# Minibinder replacements against a Roadblock/LC7 domain-containing protein

The target is a Roadblock/LC7 domain-containing protein from Betaproteobacteria.

Target sequence: MSAAQLVENAKAQGVILALSPDGTITATGEQSVVDGWLPIIRDNKSGILRALQRERRRTKTLAMLGDDPRLRYAVVVDDASTDPVAVAVGIREVATFELEIPLKYYDALVLLELLEQHSAGVGGDA

Starting minibinder: NEIYLRVRFLPGKVIILIKVGEEVEVIEEKMEGEFFDSFLKMLKKVLELAIEIAKEYLKRVSQ

Co-folded model of the target and the binder:
């Protein structure tokens, strides 16, 4: 079962998994159900952490688009030194993306140029 | 918003997860040729694909 599916399964049982400000996983819900989830969380910690980080980045892109209606796209990168580099992209009225780009090919300017080219005809002033 | 892609660039291939509402599809594409040119070409295709899917979805839900 994927880590993303584990997060959804926990939510379905009333346990909300979230990132704390210090980067650890928090579990919120009815104590007996949370207690049952703790071993699963420990055994899948890194995958769950990555899934929560992906959702946080996605949420940041959506917040940026919501805060400035003139933006056609938003890009969020938490750490440009990782391999691969995880890049969240939101394109207004199109989709949200997560790109996992090998570090040696990551080039923020190339990515932004491609997004400008491909967002101009879609989310423009709509 | 209702369309989400997760794109993983791996040695020699790209894996594209596409989620439209609750429906999920996974596509694997081979990357061939010059390594950097293949990477750049595939990134362009992924962005174009995502935009095309979103346009088709919006078109259908507005009918």
């Amino acid at each position: 079962m994927s880590a993303a599916q584990l997060v959804e399964n926990a939510k379905a049982q009333g346990v909300i998994l979230a990132l704390s400000p210090d980067g650890t996983i928090t579990a919120t819900g009815e104590q007996s159900v949370v207690d049952g989830w703790l071993p699963i969380i420990r055994d899948n910690k890194s995958g769950i952490l990555r899934a929560l980080q992906r959702e946080r980045r996605r949420t940041k892109t959506l917040a940026m688009l919501g805060d400035d209606p003139r933006l056609r796209y938003a890009v969020v990168v938490d750490d440009a030194s990782t391999d691969p580099v995880a890049v969240a992209v939101g394109i207004r009225e199109v989709a949200t993306f997560e790109l996992e780009i090998p570090l040696k090919y990551y080039d923020a300017l190339v990515l932004l140029e491609l997004l400008e080219q491909h967002s101009a005809g879609v989310g423009g002033d709509a | 918003n209702e369309i989400y892609l997760r794109v993983r660039f791996l040695p020699g291939k790209v894996i594209i997860l596409i989620k439209v509402g609750e429906e999920v599809e996974v596509i694997e594409e081979k990357m061939e040729g010059e390594f950097f040119d293949s990477f750049l070409k595939m990134l362009k295709k992924v962005l174009e694909l995502a935009i095309e899917i979103a346009k088709e979805y919006l078109k259908r839900v507005s009918q």

All structures and binding effects described here are computed, not measured.

## Candidate 1: L5M

The starting design is the first template, and this candidate replaces L5, in its first strand, with methionine. The template has no reliably modelled placement on the target, so L5 has no contacts to report. If the binder takes on L5M, its predicted engagement with the target stays about the same.

M5 does appear in a defined complex, forming backbone hydrogen bonds with target T96 and E98 and resting against target F97. This strand pairing brings no clear advantage here, and the template keeps L5.

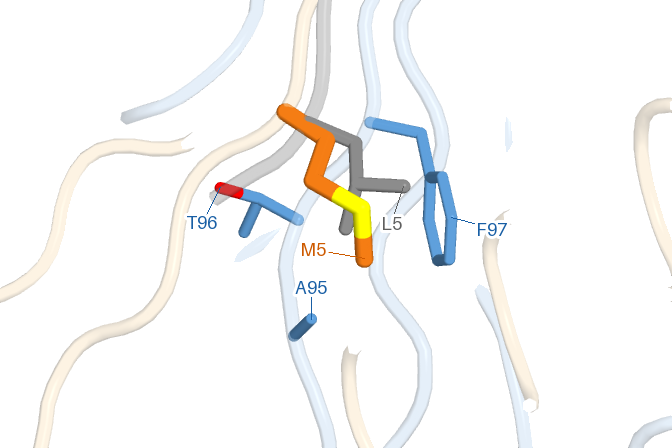
L5M beside target A95, T96 and F97, with the old side chain in gray, the new one in orange and target residues in blue. Throughout, dashed lines are the polar contacts of just the one model drawn; a bond that most other predictions lack is treated as absent in the text.

## Candidate 2: L5Q

The same leucine, still without assignable contacts, becomes glutamine. After L5Q, the binder is predicted to lose affinity relative to the template.

No dependable complex emerges for Q5, so contacts cannot explain the loss. A polar amide may be less suitable here than a hydrophobic side chain. The replacement is dropped.

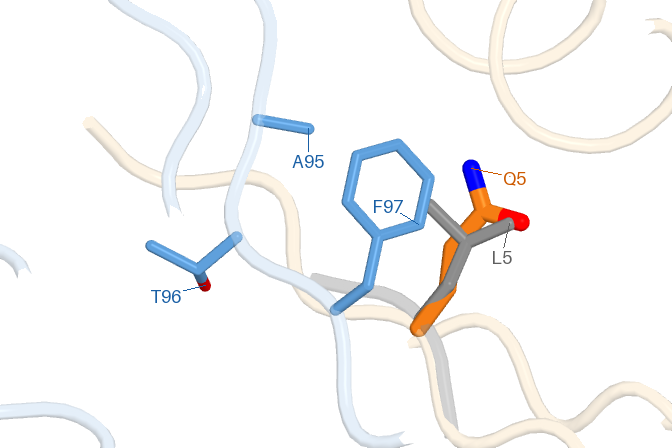
L5Q with target A95, T96 and F97.

## Candidate 3: L5I

L5 of the unplaced starting design now becomes its isomer, isoleucine. The computed binding call for L5I is a large improvement over the template.

I5 pairs through its backbone with target T96 and E98 and packs against target F97. Methionine makes the same contacts, so they alone do not account for the gain. Isoleucine branches at the beta carbon, which favors an extended backbone, and it plausibly steadies the pairing strand while offering F97 a hydrophobic surface. This candidate becomes the template.

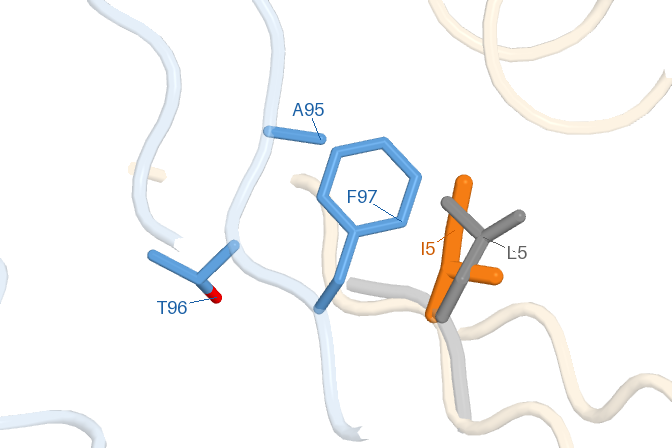
L5I with target A95, T96 and F97.

## Candidate 4: L43A

Binder L43, on the helix, sits against target L99 and L114, and this replacement shortens it to alanine. Once L43A is in the sequence, affinity is expected to be much lower.

The binder no longer has a dependable placement. Leucine bridges a target strand and a target helix, and a methyl group is probably too small to fill that hydrophobic space. The template keeps L43.

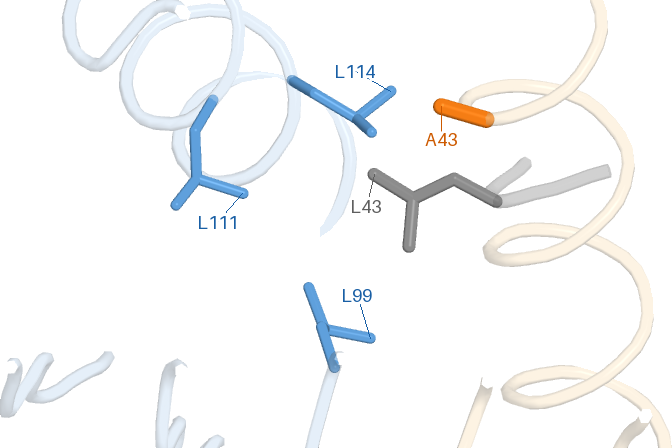
L43A with target L99, L111 and L114.

## Candidate 5: I3L and I5Q

Both replacements fall in the binder's first strand. I3 touches target A95 and pairs with the backbone of T96, while I5 pairs with target T96 and E98 and lies against F97. If the binder takes on I3L and I5Q, its engagement is predicted to be severely impaired.

The complex becomes too uncertain to assign contacts. Each replacement removes a beta-branched residue, which may destabilize the strand. The glutamine is suspect given candidate 2, but the two effects cannot be separated, and neither replacement is kept.

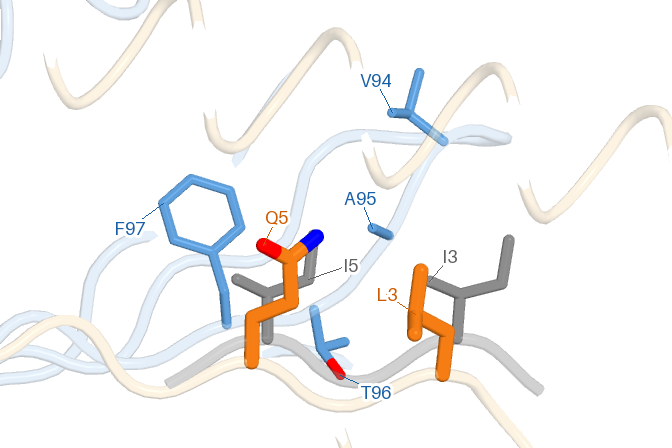
I3L and I5Q with target V94, A95, T96 and F97.

## Candidate 6: N1F and I5T

Binder N1 only grazes target R58, L62, I91 and the stretch from V94 to T96. I5 provides strand pairing and contact with target F97. After N1F and I5T, the binder shows a large computed loss of affinity relative to the template.

Again there is no trustworthy placement. Threonine is beta-branched but smaller and more polar than isoleucine, so branching alone may be insufficient, although N1F could also contribute to the loss. The template is unchanged.

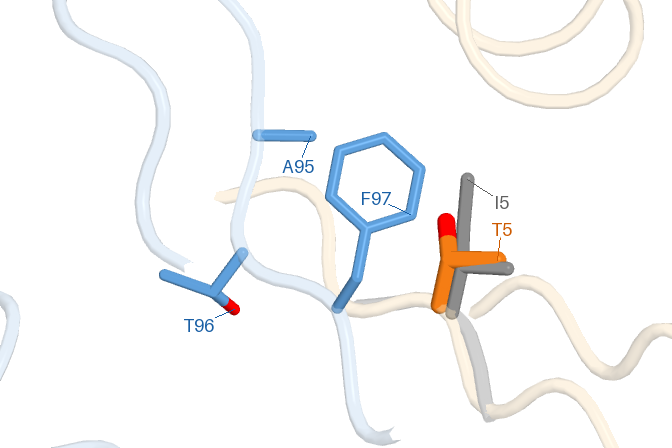
I5T with target A95, T96 and F97.

## Candidate 7: E34D

E34 lies in the binder loop before the helix and has no lasting contact with the target. Aspartate keeps its charge on a shorter side chain. For E34D, the prediction is weaker binding than the template's.

D34 likewise finds no steady partner, while binder I51 gains a contact with target H118. These contacts do not explain the decline, and the candidate is set aside.

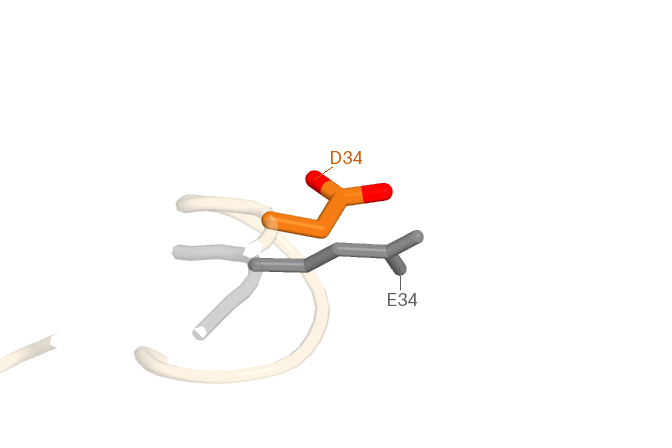
E34D, with no target residue near enough to be drawn.

## Candidate 8: E34D and A54R

This candidate combines E34D, at the loop position without a steady partner, with a replacement of binder A54, a helix residue that just brushes target V94. Once E34D and A54R are in the sequence, predicted affinity is higher.

Binder R54 packs against target V94 and hydrogen-bonds to the backbone of E93 and V94, while D34 remains unengaged. Since E34D alone is unfavorable on the same template, the gain points to A54R. Arginine probably helps by reaching backbone carbonyls that alanine's side chain cannot bond to. Both replacements enter the template.

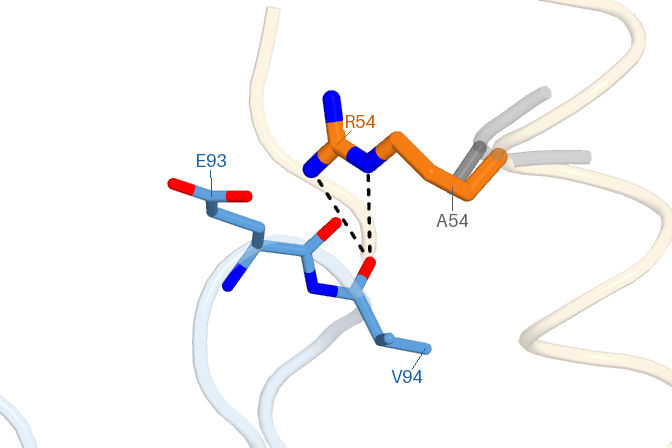
A54R with target E93 and V94.

## Candidate 9: F35N

Binder F35, in the same loop as D34, lays its ring against target P102 and Y105. If the binder takes on F35N, its engagement is predicted to be greatly enhanced.

The ring packing gives way to a backbone hydrogen bond between N35 and target Y105. Neighboring D34 now forms a salt bridge with target K104 and hydrogen bonds with Y105, including through the backbone. Binder K44 loses its contact with target H118.

Asparagine tolerates turn conformations that most residues find costly, so it may let the loop settle with D34 facing the target. This candidate becomes the template.

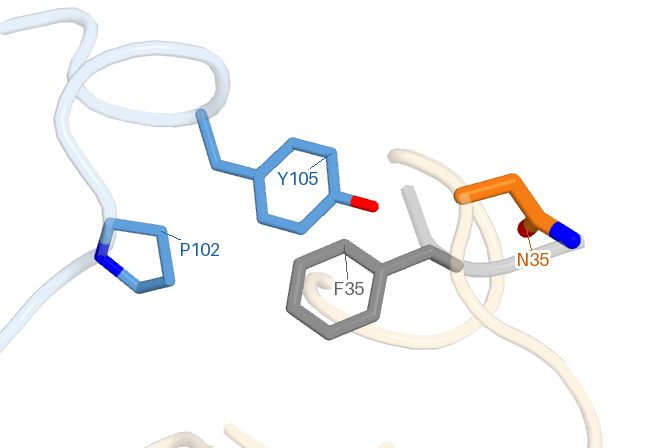
F35N with target P102 and Y105.

## Candidate 10: N35Y

Binder N35, with its backbone hydrogen bond to target Y105, becomes tyrosine. After N35Y, the binder is expected to show a large loss of affinity relative to the template.

Y35 packs against target Y105, and binder F9 gains contact with target I101. However, the bond at position 35 disappears, along with the links from D34 to target K104 and Y105. Both aromatic residues tried here lack this polar network, which suggests that a bulky ring keeps the loop from forming it. N35 stays.

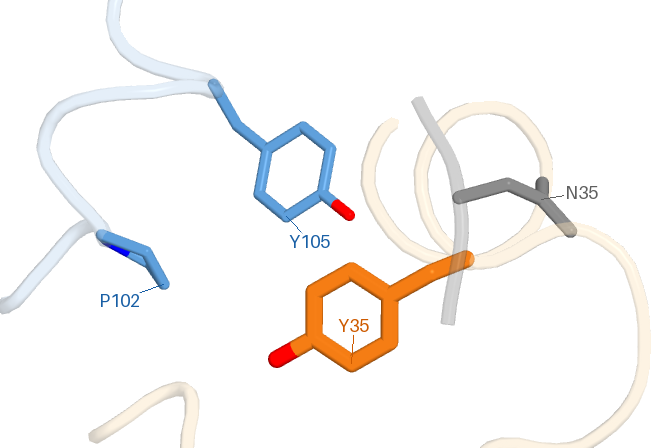
N35Y with target P102 and Y105.

## Candidate 11: R6K and F36D

R6, in the binder's first strand, forms a salt bridge with target E100 and lies against target E98 and the like-charged target R54. F36, on the binder helix, covers target Y105 and V110. The modelled call for R6K with F36D is weakened binding.

K6 remains beside target R54 but loses E98 and E100. D36 only skims target K104 and Y105, and binder L40 loses target L114. Either the missing salt bridge or the reduced hydrophobic packing could be responsible. Neither replacement is carried forward.

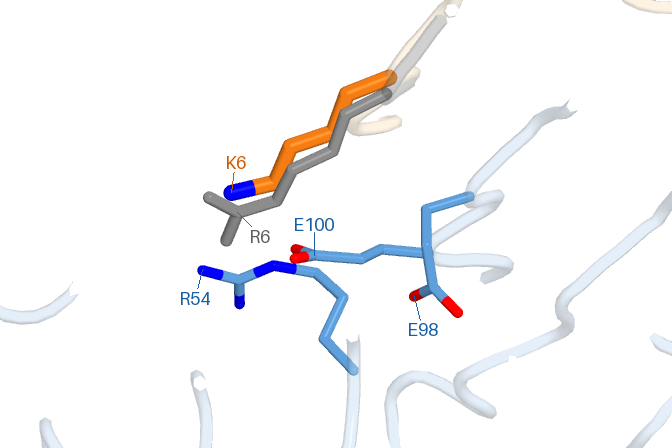
R6K with target R54, E98 and E100.

## Candidate 12: F36L

Here binder F36 changes alone, exchanging the ring that meets target Y105 and V110 for leucine. Once F36L is in the sequence, predicted affinity is essentially unchanged.

L36 retains Y105 but not V110. Binder L40 loses target L114, while binder E2 gains a salt bridge with target R58. A smaller hydrophobic residue seems adequate, perhaps helped by that distant charge pair. The template keeps F36.

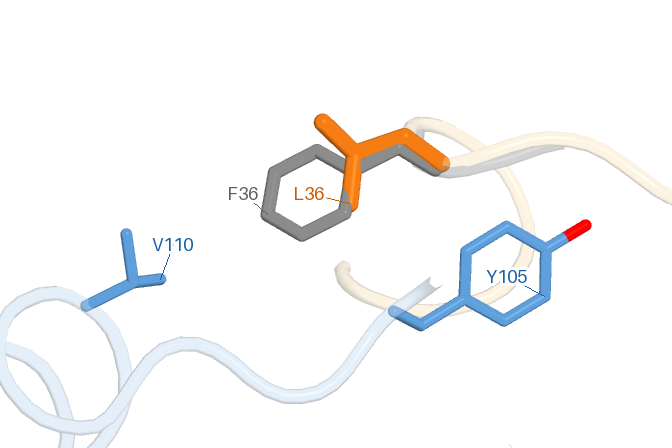
F36L with target Y105 and V110.

## Candidate 13: N1E

The binder's terminal N1, which in this template lightly touches target R58 and L62, becomes glutamate. If the binder takes on N1E, its engagement is expected to be preserved.

E1 has no persistent partner, although binder E2 forms a salt bridge with target R58. That bridge again comes without a net gain, possibly because a charge pair near a mobile chain end adds little. N1 remains in the template.

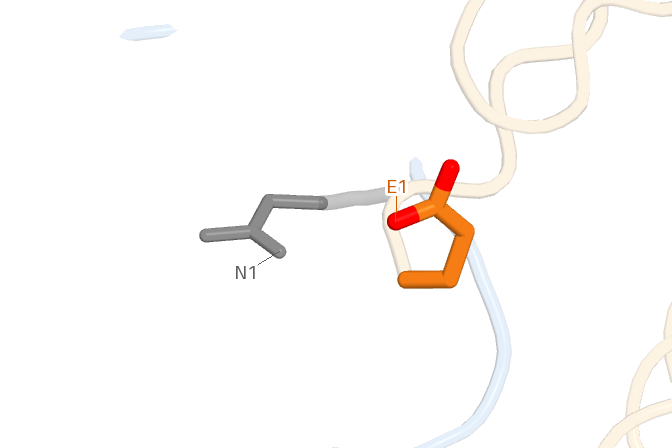
N1E, with the old binder laid onto the new pose and no target residue close enough to be drawn.

## Candidate 14: R8L

R8, in the binder's first strand, lies against target E100 and forms a salt bridge with it. After R8L, the binder shows approximate parity with the template in computed affinity.

L8 hardly reaches E100, and binder F9 picks up target I101. The salt bridge from position 8 appears dispensable, perhaps because binder R6 also pairs with E100. The template retains R8.

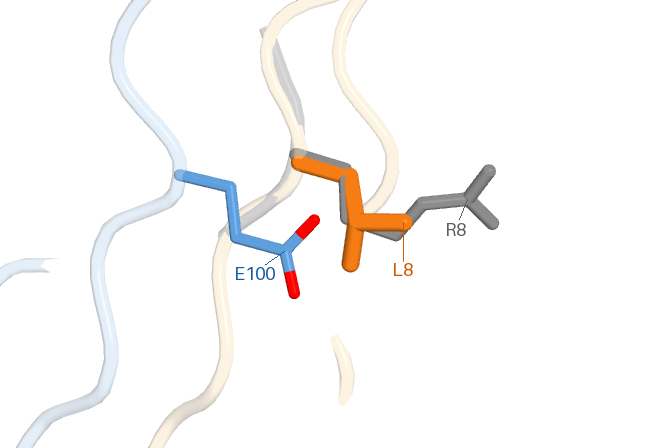
R8L with target E100.

## Candidate 15: F39I and L43F

These residues sit about a turn apart on the binder helix, F39 against target I101 and Y105, and L43 against target L99 and L114. For F39I with L43F, the predicted call is weaker binding than the template's.

I39 keeps only Y105, whereas F43 adds target L111 and L115. Binder F9 gains target I101, and binder F36 gains target D107. In the binder loop, however, D34 loses its salt bridge to K104, and both D34 and N35 lose hydrogen bonding to Y105.

Redistributing bulk may shift the helix at the loop's expense, though this pair cannot show which replacement does so. Neither is kept.

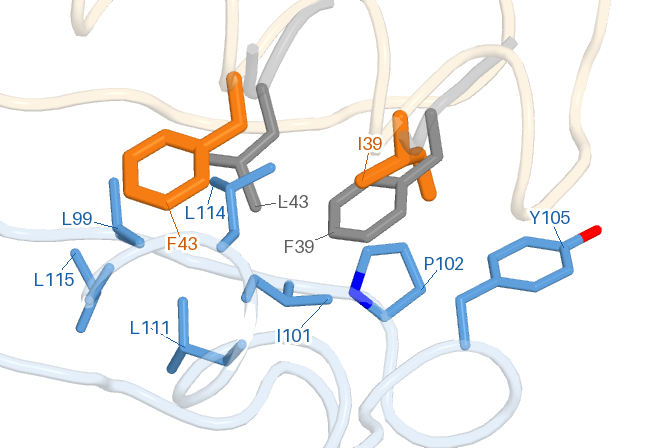
F39I and L43F with target L99, I101, P102, Y105, L111, L114 and L115.

## Candidate 16: L43V

Binder L43, in contact with target L99 and L114, becomes the shorter valine. Once L43V is in the sequence, modelled affinity is about the same.

V43 holds L114 but no longer reaches L99. Set beside the large predicted loss with alanine, albeit on an earlier template, this suggests that valine still supplies enough hydrophobic bulk. The template keeps leucine.

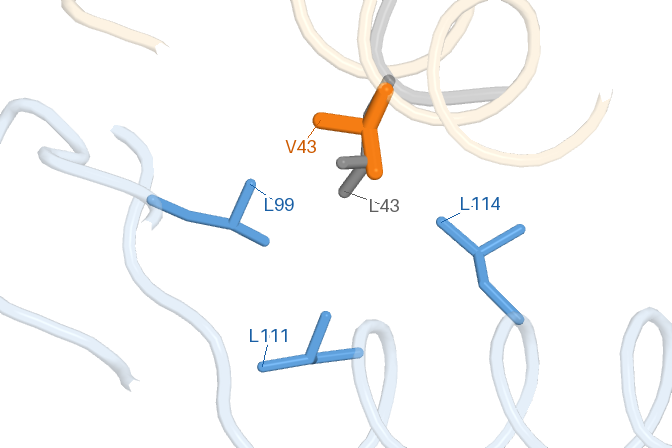
L43V with target L99, L111 and L114.

## Candidate 17: F39V

Binder F39, whose ring meets target I101 and Y105, becomes valine. If the binder takes on F39V, its engagement is predicted to hold at about the template's level.

V39 keeps Y105 and gives up I101, while binder D34 adds packing against Y105. An aromatic ring therefore seems optional here, which hints that F39I may not be the main liability in candidate 15. F39 stays in the template.

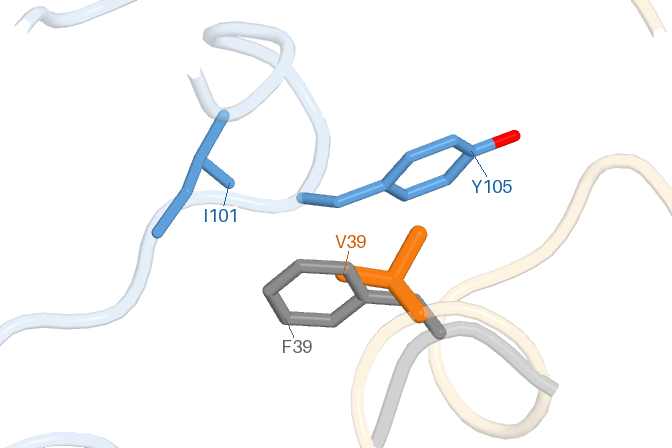
F39V with target I101 and Y105.

## Candidate 18: I5Q and R54Y

Binder I5 pairs with target T96 and E98 and touches F97. Binder R54 lies along target E93 and V94 and hydrogen-bonds to their backbone. After I5Q and R54Y, the binder is predicted to lose affinity relative to the template.

Q5 keeps the contacts of isoleucine. Y54 keeps the packing but not the hydrogen bonds, and binder L43 loses target L99. Both the missing bonds and a polar group beside F97 are plausible costs. Unlike the earlier Q5 candidates, this one has a defined placement, perhaps because the loop now helps anchor it. Neither replacement is adopted.

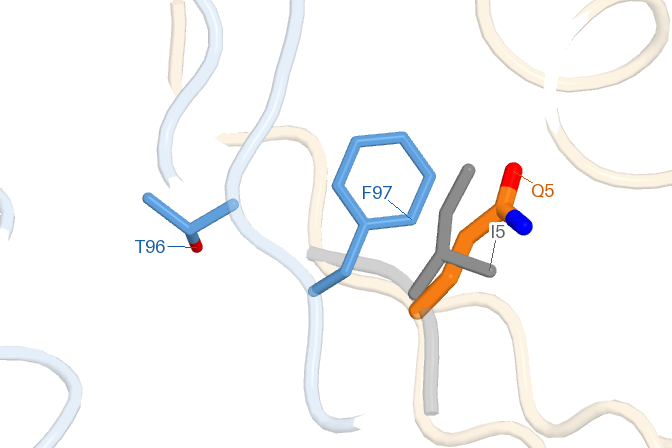
I5Q with target T96 and F97.

## Candidate 19: L43F

Binder L43, against target L99 and L114, becomes phenylalanine, this time with F39 left in place. The computed call for L43F is weakened binding relative to the template.

F43 keeps both partners and adds target L111, but binder V46 loses its contact with target F97. The ring may be large enough to prop the helix away from the target strand. In both candidates carrying F43, broader local contact accompanies lower predicted affinity. The template keeps L43.

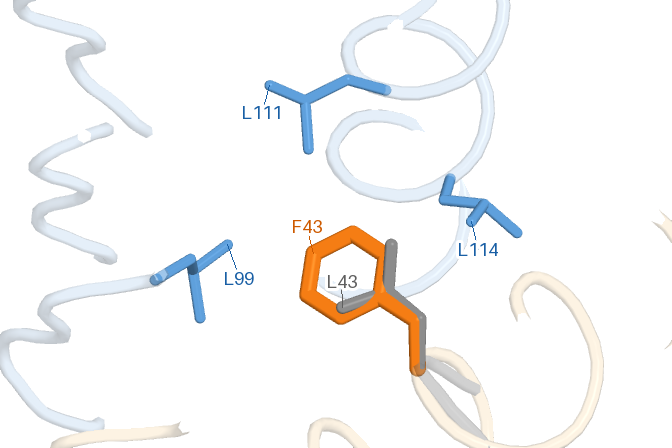
L43F with target L99, L111 and L114.

## The design with L5I, E34D, F35N and A54R

The best design overall is candidate 9, which carries L5I, E34D, F35N and A54R. It is predicted to bind far better than the starting design, and its interface is modelled with confidence.

Final sequence: NEIYIRVRFLPGKVIILIKVGEEVEVIEEKMEGDNFDSFLKMLKKVLELAIEIRKEYLKRVSQ

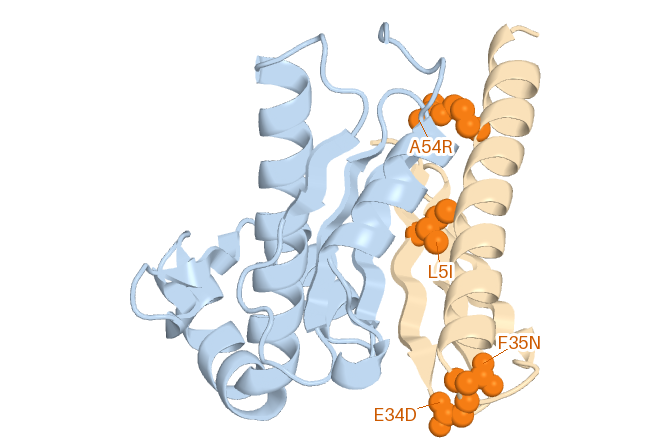
The whole final complex, with the target in pale blue, the binder in pale orange and the side chains that differ from the start as orange spheres.

## What this target wants from a binder

The predictions favor a binder strand that pairs with target T96, E98 and E100 through the backbones of positions 3, 5, 7 and 9. Position 5, beside target F97, does best with isoleucine, which is both hydrophobic and beta-branched. Binder R6 and R8 both pair with target E100. R8 is replaceable, whereas R6 is only varied alongside another replacement and is prudent to keep.

They also favor a hydrophobic helix face covering target F97, L99, I101, Y105 and L114. Binder position 43 needs a medium-sized aliphatic side chain such as leucine or valine, while positions 36 and 39 individually tolerate leucine and valine, respectively. At binder position 54, arginine is favored, probably for its bonds to the backbone of target E93 and V94.

In the binder loop, the favored combination is D34 with N35, which engages target K104 and Y105 through polar contacts. The predictions argue against aromatic residues at position 35, alanine or phenylalanine at position 43, and polar residues at position 5, particularly glutamine.